Tuning a nanobody against ParB

A binder for this site on ParB has to cover exposed hydrophobic side chains while also accommodating the charged residues and backbone polar groups among them. Burying a greasy surface is generally favorable, but a polar group that loses its water needs a new partner. The target is the chromosome partitioning protein ParB from Paenibacillaceae, possibly a single domain of it, and the binder is a nanobody. All structures and changes in binding described here come from computer prediction, with no laboratory measurement.

The target sequence is: MSVFTLKSAMEFASNDDIETWIHLVLNGEGDNVGLSKGLKNKKRYWIGPIEIETRCLDRVVGPESHMEYIEDEEWWNHNINQICKRLEDGWDMPPLIAENRNGTLSVRDGNHRLGALQKLNKEKCHIIIWDDGGVENILKF

The starting nanobody is: QLQLVESGGGLVQAGGSMRLSCAASRNIADLLMGWHRQAPGKQRELVAKIYRSYISYADSVKGRFTISRDNTKNTVYLQMNSLKVEDTAVYYCAARDFKPNRNYWGQGTQVTVSS

A model of the two together, with the target as the first chain:
Amino acid sequence: MSVFTLKSAMEFASNDDIETWIHLVLNGEGDNVGLSKGLKNKKRYWIGPIEIETRCLDRVVGPESHMEYIEDEEWWNHNINQICKRLEDGWDMPPLIAENRNGTLSVRDGNHRLGALQKLNKEKCHIIIWDDGGVENILKF
Amino acid sequence: QLQLVESGGGLVQAGGSMRLSCAASRNIADLLMGWHRQAPGKQRELVAKIYRSYISYADSVKGRFTISRDNTKNTVYLQMNSLKVEDTAVYYCAARDFKPNRNYWGQGTQVTVSS
């Protein structure tokens, strides 16, 4: 069965094993081998899945000129529309993966899924967050 | 839309124990919960926090204080043992919700440790 679901992420997290889930999906259906490899270069501190307001997430891929990674608008819209259809069909969408960058939650995996959530005006989503210094930097008041 | 009500504070002799409670008006299972304190003339400081299985303490209270929670009662506790005069402060219950991303604070409960 597919591990590329929120349910699977929650099951791994409940067993204190979310990092295994992350690498399984990045090397599998999530198709982000570069991120998987980069994450293994040093110790990272993880929390999640956690439900958060979508507007708190920093999307870094898209057709907008200010994006860290600029995509062709036609290709972007094609991918977004496919994800929107999958969400409308009841996909148990897996959590996005973000880096905590001094309080900014930069989405490093799932930018097309975030784009679809924004297009559909979804107010909330699930995310897994890492920090290079410790969960203390994420779990703050 | 989250109310936090602290209880259990008061006067205690140094070396004694006290347990603080924080009753929340709704489910706390997915909230970051914590205790802060503010001594006269000092800034408010974190004492302890809990999120799911993650627990963290200030260095000044490690080994003496224990944070816990009962999700069925929507209540967070702070067990304070081996109290010192320097633990005298108003203790505040805090919660952070991630949807919406918002902090909530109780009104505080006074803890006074006498020598």
């Amino acid at each position: 069965m597919s591990v590329f679901t929120l349910k699977s992420a929650m099951e791994f997290a409940s067993n204190d094993d979310i990092e295994t889930w992350i690498h399984l999906v990045l090397n599998g259906e999530g198709d982000n081998v570069g991120l998987s490899k980069g994450l293994k270069n040093k110790k990272r501190y993880w929390i999640g899945p956690i439900e958060i307001e979508t507007r708190c997430l920093d999307r870094v891929v898209g057709p907008e000129s200010h994006m860290e990674y600029i995509e062709d608008e036609e290709w972007w819209n094609h991918n977004i529309n496919q994800i929107c259809k999958r969400l409308e069909d009841g996909w148990d969408m897996p959590p996005l993966i973000a880096e905590n960058r001094n309080g900014t939650l930069s989405v490093r995996d799932g930018n097309h899924r975030l784009g679809a959530l924004q297009k559909l005006n979804k107010e909330k989503c699930h995310i897994i967050i890492w920090d290079d210094g410790g969960v203390e930097n994420i779990l703050k008041f | 839309q989250l109310q936090l009500v602290e209880s259990g504070g008061g006067l205690v002799q140094a070396g004694g124990s006290m347990r603080l409670s924080c009753a929340a008006s709704r489910n706390i299972a997915d909230l970051l919960m914590g205790w802060h304190r503010q001594a006269p003339g000092k800034q408010r400081e974190l004492v302890a926090k809990i999120y799911r299985s993650y627990i963290s303490y200030a260095d000044s209270v490690k080994g003496r204080f224990t944070i816990s929670r009962d999700n069925t009662k929507n209540t967070v506790y702070l067990q304070m043992n081996s109290l010192k005069v320097e633990d005298t402060a108003v203790y505040y219950c805090a919660a952070r919700d991630f949807k919406p991303n918002r902090n909530y604070w109780g009104q505080g409960t006074q803890v006074t440790v006498s020598s």

Residues are numbered sequentially along each chain, without an antibody numbering scheme. Each design is made from, and compared with, the best one so far, called the parent sequence.

The first design changes binder Tyr54 to Phe, Arg96 to Asn and Asn101 to Val. Tyr54, in CDR2, lies against target Val135, Glu136 and Leu139 and hydrogen bonds to Glu136. In CDR3, Arg96 bonds to the target backbone at Ile138 and Lys140 and rests on Phe141, while the backbone of Asn101 bonds to target Glu53. Computed binding goes down. Phe54 and Asn96 keep the packing but lose the hydrogen bonds, and Val101 has no stable contact. Those missing bonds are a likely cause, though the cost cannot be assigned to any one change.

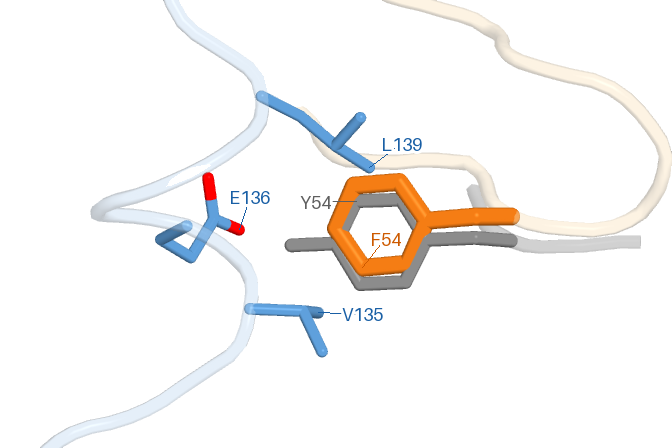
Binder Tyr54 to Phe beside target Val135, Glu136 and Leu139, with the old side chain in gray, the new one in orange and target residues in blue. Here and below, any dashes link polar atoms that lie close in one sampled model; the text counts only contacts that most of the models share.

The next design changes Tyr51 to Val in CDR2, and Ala94 to Tyr and Lys99 to Met in CDR3. Tyr51 touches target Leu139, and Ala94 touches target Phe141. Lys99 lies along target Glu51, Ile52 and Lys124, forming a salt bridge with the glutamate. The combination is expected to reduce affinity greatly. No reliable binding arrangement emerges, so there are no new contacts to interpret. One possibility is that tyrosine cannot fit where alanine meets Phe141.

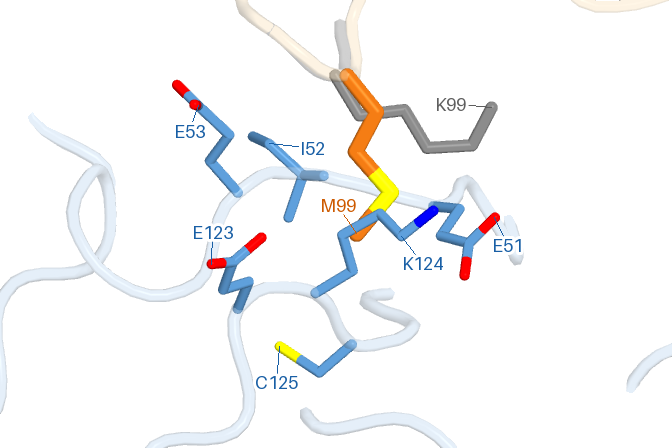
Binder Lys99 to Met, overlaid on the parent pose near target Glu51, Ile52, Glu53 and Lys124.

Again from the starting sequence, Asp30 changes to Asn, Ser56 to Arg and Lys99 to Gly. Neither Asp30 in CDR1 nor Ser56 in CDR2 has a lasting contact, whereas Lys99 has its salt bridge to target Glu51. This design is predicted to be beneficial and becomes the parent sequence. Gly99 makes a backbone-to-backbone hydrogen bond with target Glu53, and binder Phe98 gains contact with target Leu139. Asn30 and Arg56 remain unengaged. Glycine's flexibility may let CDR3 settle against the target, although the other two changes alter charge and could also contribute.

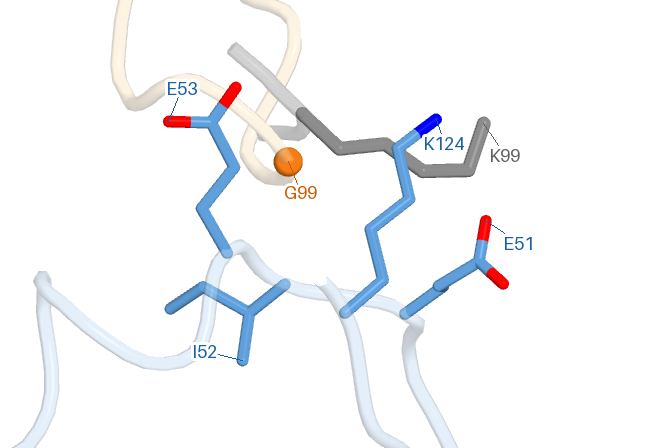
Binder Lys99 to Gly with target Glu51, Ile52, Glu53 and Lys124.

A single change follows, Arg52 to Lys in CDR2, where the arginine only grazes target Pro49. Computed binding goes up, and Lys52 is carried forward. The lysine makes no persistent contact with the target, so the contacts do not explain the gain.

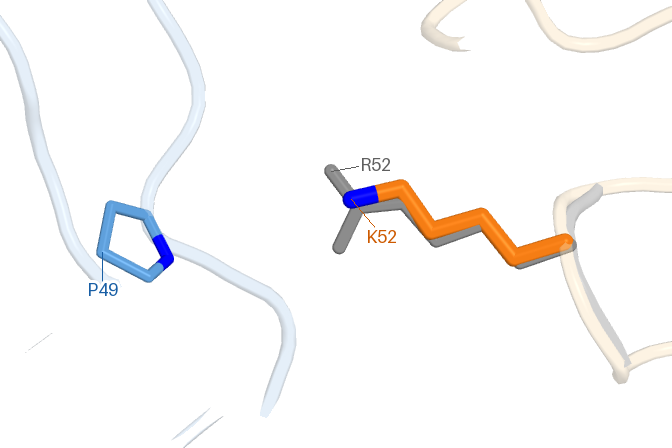
Binder Arg52 to Lys near target Pro49.

The next design changes Tyr51 to Ile and Ala95 to Trp. In this parent sequence, Tyr51 sits against target Ile47 and Leu139, and Ala95 in CDR3 just brushes target Phe141. The pair is predicted to be strongly deleterious. The nanobody shifts, with Ile51 meeting target Ile47, Ile50 and Leu139 and Trp95 reaching target Ile52 and Lys124. Other contacts form too, but the hydrogen bonds from binder Tyr54 to target Glu136 and from binder Arg96 to target Ile138 disappear. The bulky tryptophan may force a poorer fit, though its effect is not isolated. New contacts alone are no guarantee of better predicted binding.

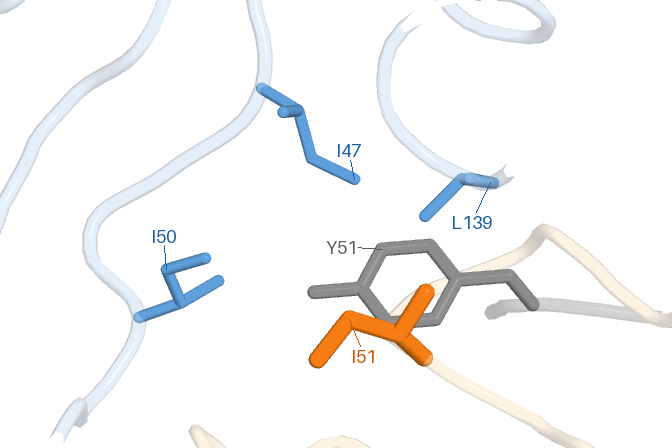
Binder Tyr51 to Ile with target Ile47, Ile50 and Leu139.

Another design changes Gly34 to Leu in CDR1 and Phe98 to Leu in CDR3. Gly34 is at the edge of contact with target Phe141, while Phe98 lies on target Ile50, Ile138 and Leu139. Computed binding goes down sharply, and the nanobody cannot be placed with confidence. A side chain at position 34 might crowd Phe141, or leucine might cover too little of the surface beneath the Phe98 ring.

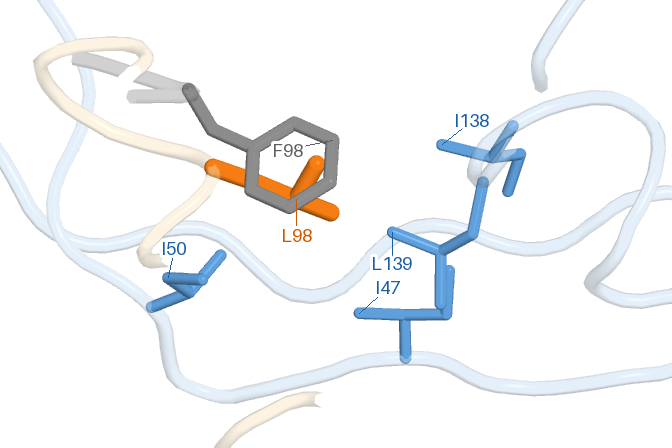
Binder Phe98 to Leu with target Ile47, Ile50, Ile138 and Leu139.

In CDR2, Tyr51 now changes to Phe and Lys52 to Gly. The tyrosine contacts target Ile47 and Leu139, and the lysine has no regular partner. These changes are expected to enhance affinity, and both enter the parent sequence. The binder repositions so that Phe51 lies among target Ile47, Ile50 and Leu139, with Gly52 skimming Ile50. A ring without a hydroxyl plausibly suits this hydrophobic cluster better. Binder Asn30 now bonds to the backbone of target Glu51 and touches target Ile52. Binder Tyr54 gives up its bond to target Glu136, which in this pose pairs with binder Arg56, and binder Phe98 moves to target Cys56 and Leu105.

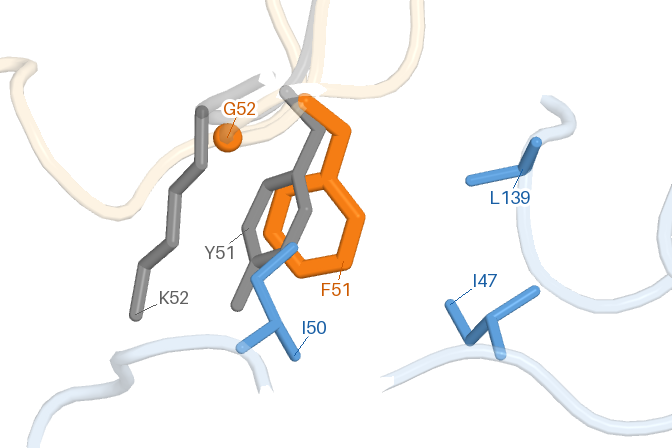
Binder Tyr51 to Phe and Lys52 to Gly near target Ile47, Ile50 and Leu139, with the earlier binder overlaid on the new pose.

The following design changes Leu32 to Tyr, Arg96 to Asn and Asn103 to Leu. All three binder residues touch target Phe141. Leu32, in CDR1, also contacts target Leu139 and Lys140, and Arg96 bonds to the target backbone at Ile138 and Lys140. The set is expected to reduce affinity by a large margin. It yields no trustworthy pose, perhaps because so much of the pocket around Phe141 is altered at once.

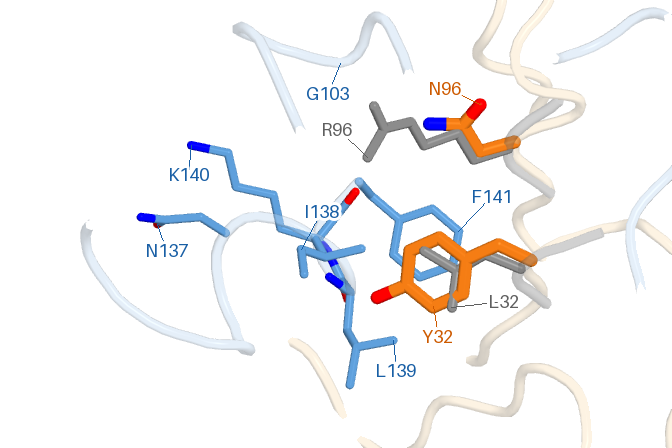
Binder Leu32 to Tyr and Arg96 to Asn, overlaid on the parent pose near target Ile138, Leu139, Lys140 and Phe141.

Within CDR3, Arg96 changes to Gly and Phe98 to Asn. Arg96 holds the backbone near the end of the target chain, and Phe98 covers target Cys56 and Leu105. Computed binding goes down steeply. In a shifted pose, Gly96 hardly reaches target Phe141, Asn98 lies on target Gly103, and binder Asn30 loses its bond to target Glu51. Removing both a hydrogen bond donor and a hydrophobic ring probably leaves the loop poorly anchored.

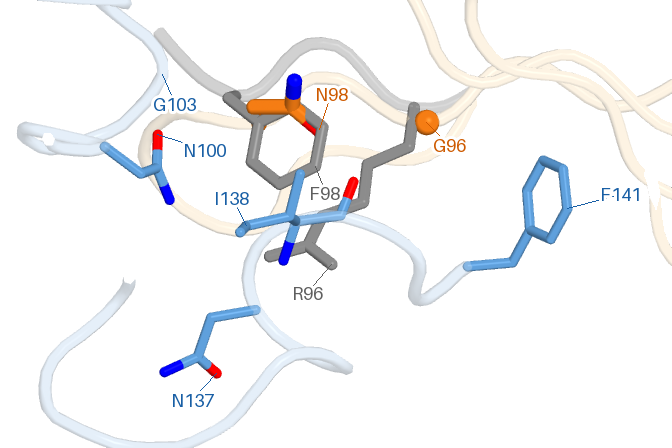
Binder Arg96 to Gly and Phe98 to Asn near target Gly103, Ile138 and Phe141, with the earlier binder overlaid on the new pose.

Next, binder Gly52, which only skims target Ile50, changes to Tyr. The change is predicted to be neutral, and the parent sequence keeps glycine. Tyr52 rests on Ile50 and bonds to the backbone of target Glu51, but binder Phe51 loses target Ile47, and binder Tyr54 loses target Gly48 and Ile50. Gains here and elsewhere appear to offset those losses.

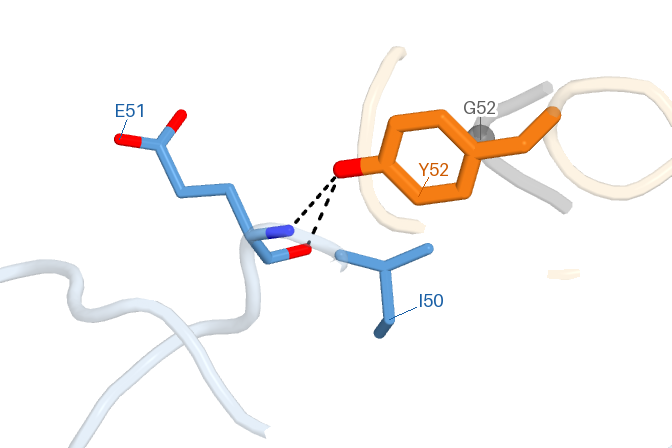
Binder Gly52 to Tyr with target Ile50 and Glu51.

A further design changes the same lightly engaged Gly52 to Ala, together with Arg56 to Leu. Arg56 forms a salt bridge with target Glu136. The result is predicted to be deleterious. Ala52 contacts target Ile50, while Leu56 scarcely reaches target Glu136 and Leu139. Since position 52 tolerates even tyrosine, the lost salt bridge is the likelier cause, although alanine is not tested alone.

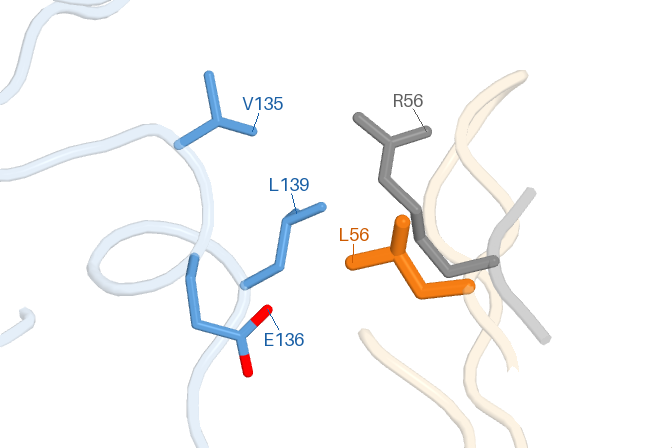
Binder Arg56 to Leu with target Val135, Glu136 and Leu139.

Changing Asn30 to Asp and Arg56 to Ser restores two starting residues. Asn30 bonds to the backbone of target Glu51 and lies against target Ile52 and Glu53, while Arg56 pairs with target Glu136. This design is expected to reduce affinity substantially. Asp30 puts a negative charge near Glu51, and Ser56 offers Glu136 a hydrogen bond in place of a salt bridge. Both changes make the binder more negative opposite acidic residues, which probably explains the loss. Positions that had no stable contact at first can matter once the pose moves.

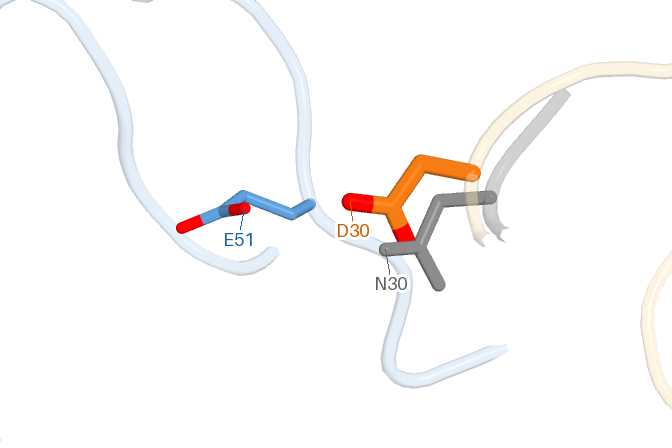
Binder Asn30 to Asp near target Glu51, with the earlier binder overlaid on the new pose.

The next design changes Asn30 to Trp and Ala95 to Gly. Asn30 lies along the target strand from Glu51 to Glu53, and Ala95 has only marginal contact with target Phe141. Computed binding goes down. Trp30 spreads over that strand and target Lys124 but lacks the backbone hydrogen bond, while Gly95 stays marginal. Binder Asn101 also loses target Asn102 and Gly103. Wider packing may not repay these losses, and glycine could loosen CDR3.

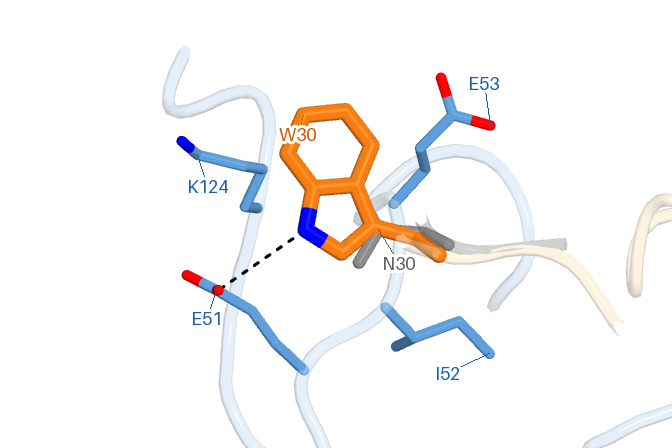
Binder Asn30 to Trp with target Glu51, Ile52, Glu53 and Lys124.

Binder Phe51, lying among target Ile47, Ile50 and Leu139, then changes to Tyr on its own. The added hydroxyl is predicted to be strongly deleterious. Tyr51 keeps only Leu139, and the pose shifts. Earlier contacts return, including the bond from binder Tyr54 to target Glu136, while binder Asn30 loses its hold on target Glu51 and Ile52. This isolates the importance of Phe51 when position 52 is glycine, and suggests that the hydrophobic cluster cannot accommodate the hydroxyl in the parent pose.

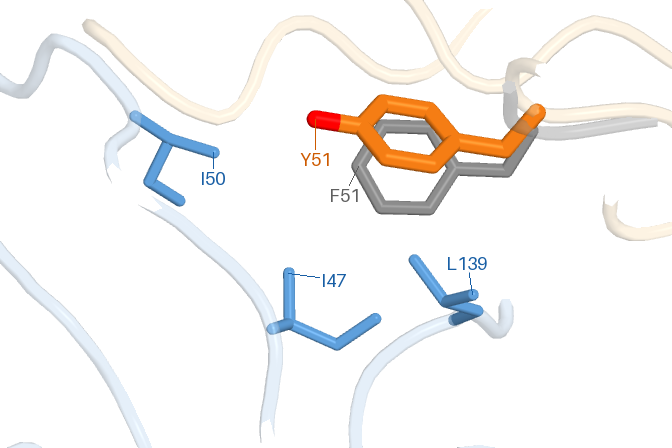
Binder Phe51 to Tyr near target Ile47, Ile50 and Leu139, with the earlier binder overlaid on the new pose.

In CDR3, Gly99 changes to Ser and Asn101 to Ser. Gly99 lightly touches target Arg55 and Cys56, while Asn101 bonds to the backbone of target Asn102 and rests on target Gly103. The pair is expected to reduce affinity. Ser99 gains hydrogen bonds to Arg55 and contacts Cys56, but Ser101 keeps only Gly103, and binder Arg96 loses its bond to target Ile138. The new bonds seem to be worth less than those given up.

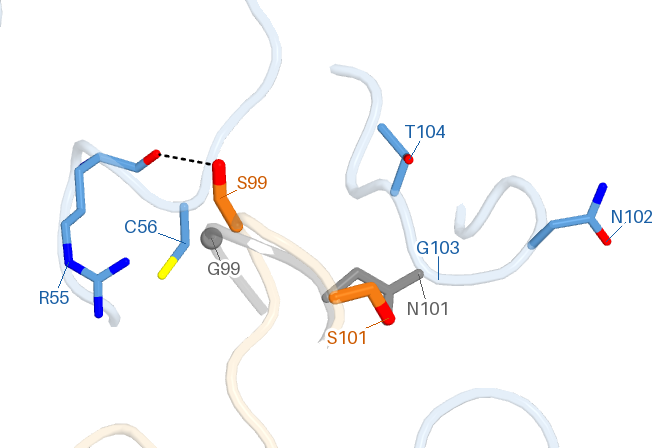
Binder Gly99 to Ser and Asn101 to Ser with target Arg55, Cys56, Asn102, Gly103 and Thr104.

The best design overall carries Asp30 to Asn, Tyr51 to Phe, Arg52 to Gly, Ser56 to Arg and Lys99 to Gly. Its computed binding is far better than that of the starting nanobody, and its interface is predicted with confidence.

Its sequence is: QLQLVESGGGLVQAGGSMRLSCAASRNIANLLMGWHRQAPGKQRELVAKIFGSYIRYADSVKGRFTISRDNTKNTVYLQMNSLKVEDTAVYYCAARDFGPNRNYWGQGTQVTVSS

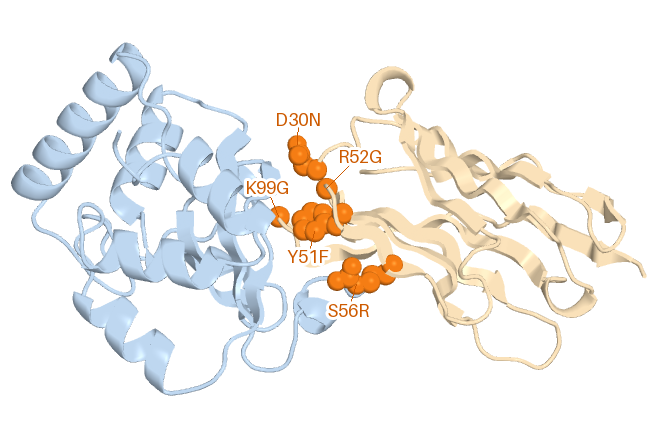
The whole final complex, with the target in pale blue, the binder in pale orange and side chains that differ from the start as orange spheres.

The predictions favor a binder that encloses target Phe141 and covers the hydrophobic cluster of target Ile47, Ile50 and Leu139. Binder Leu32, His36, Lys49, Ala94, Arg96 and Asn103 surround Phe141, with the long, basic Lys49 and Arg96 also bonding to the nearby target backbone. Binder Phe51 and Tyr54 cover the cluster, and the clearest single preference is for phenylalanine over tyrosine at position 51.

Around this core, the predictions favor a neutral hydrogen bonding residue at binder position 30 and a positive one at 56, facing target Glu136. In CDR3 they favor an aromatic ring at 98, glycine at 99 and asparagine at 101, while position 52 in CDR2 accepts either glycine or tyrosine. They disfavor negative charge near target Glu51, shortening binder Arg96, and added bulk at binder positions 32, 34, 94 and 95 around Phe141. Apart from those at positions 51 and 52, these preferences rest on contacts and combined changes, so each is less certain on its own.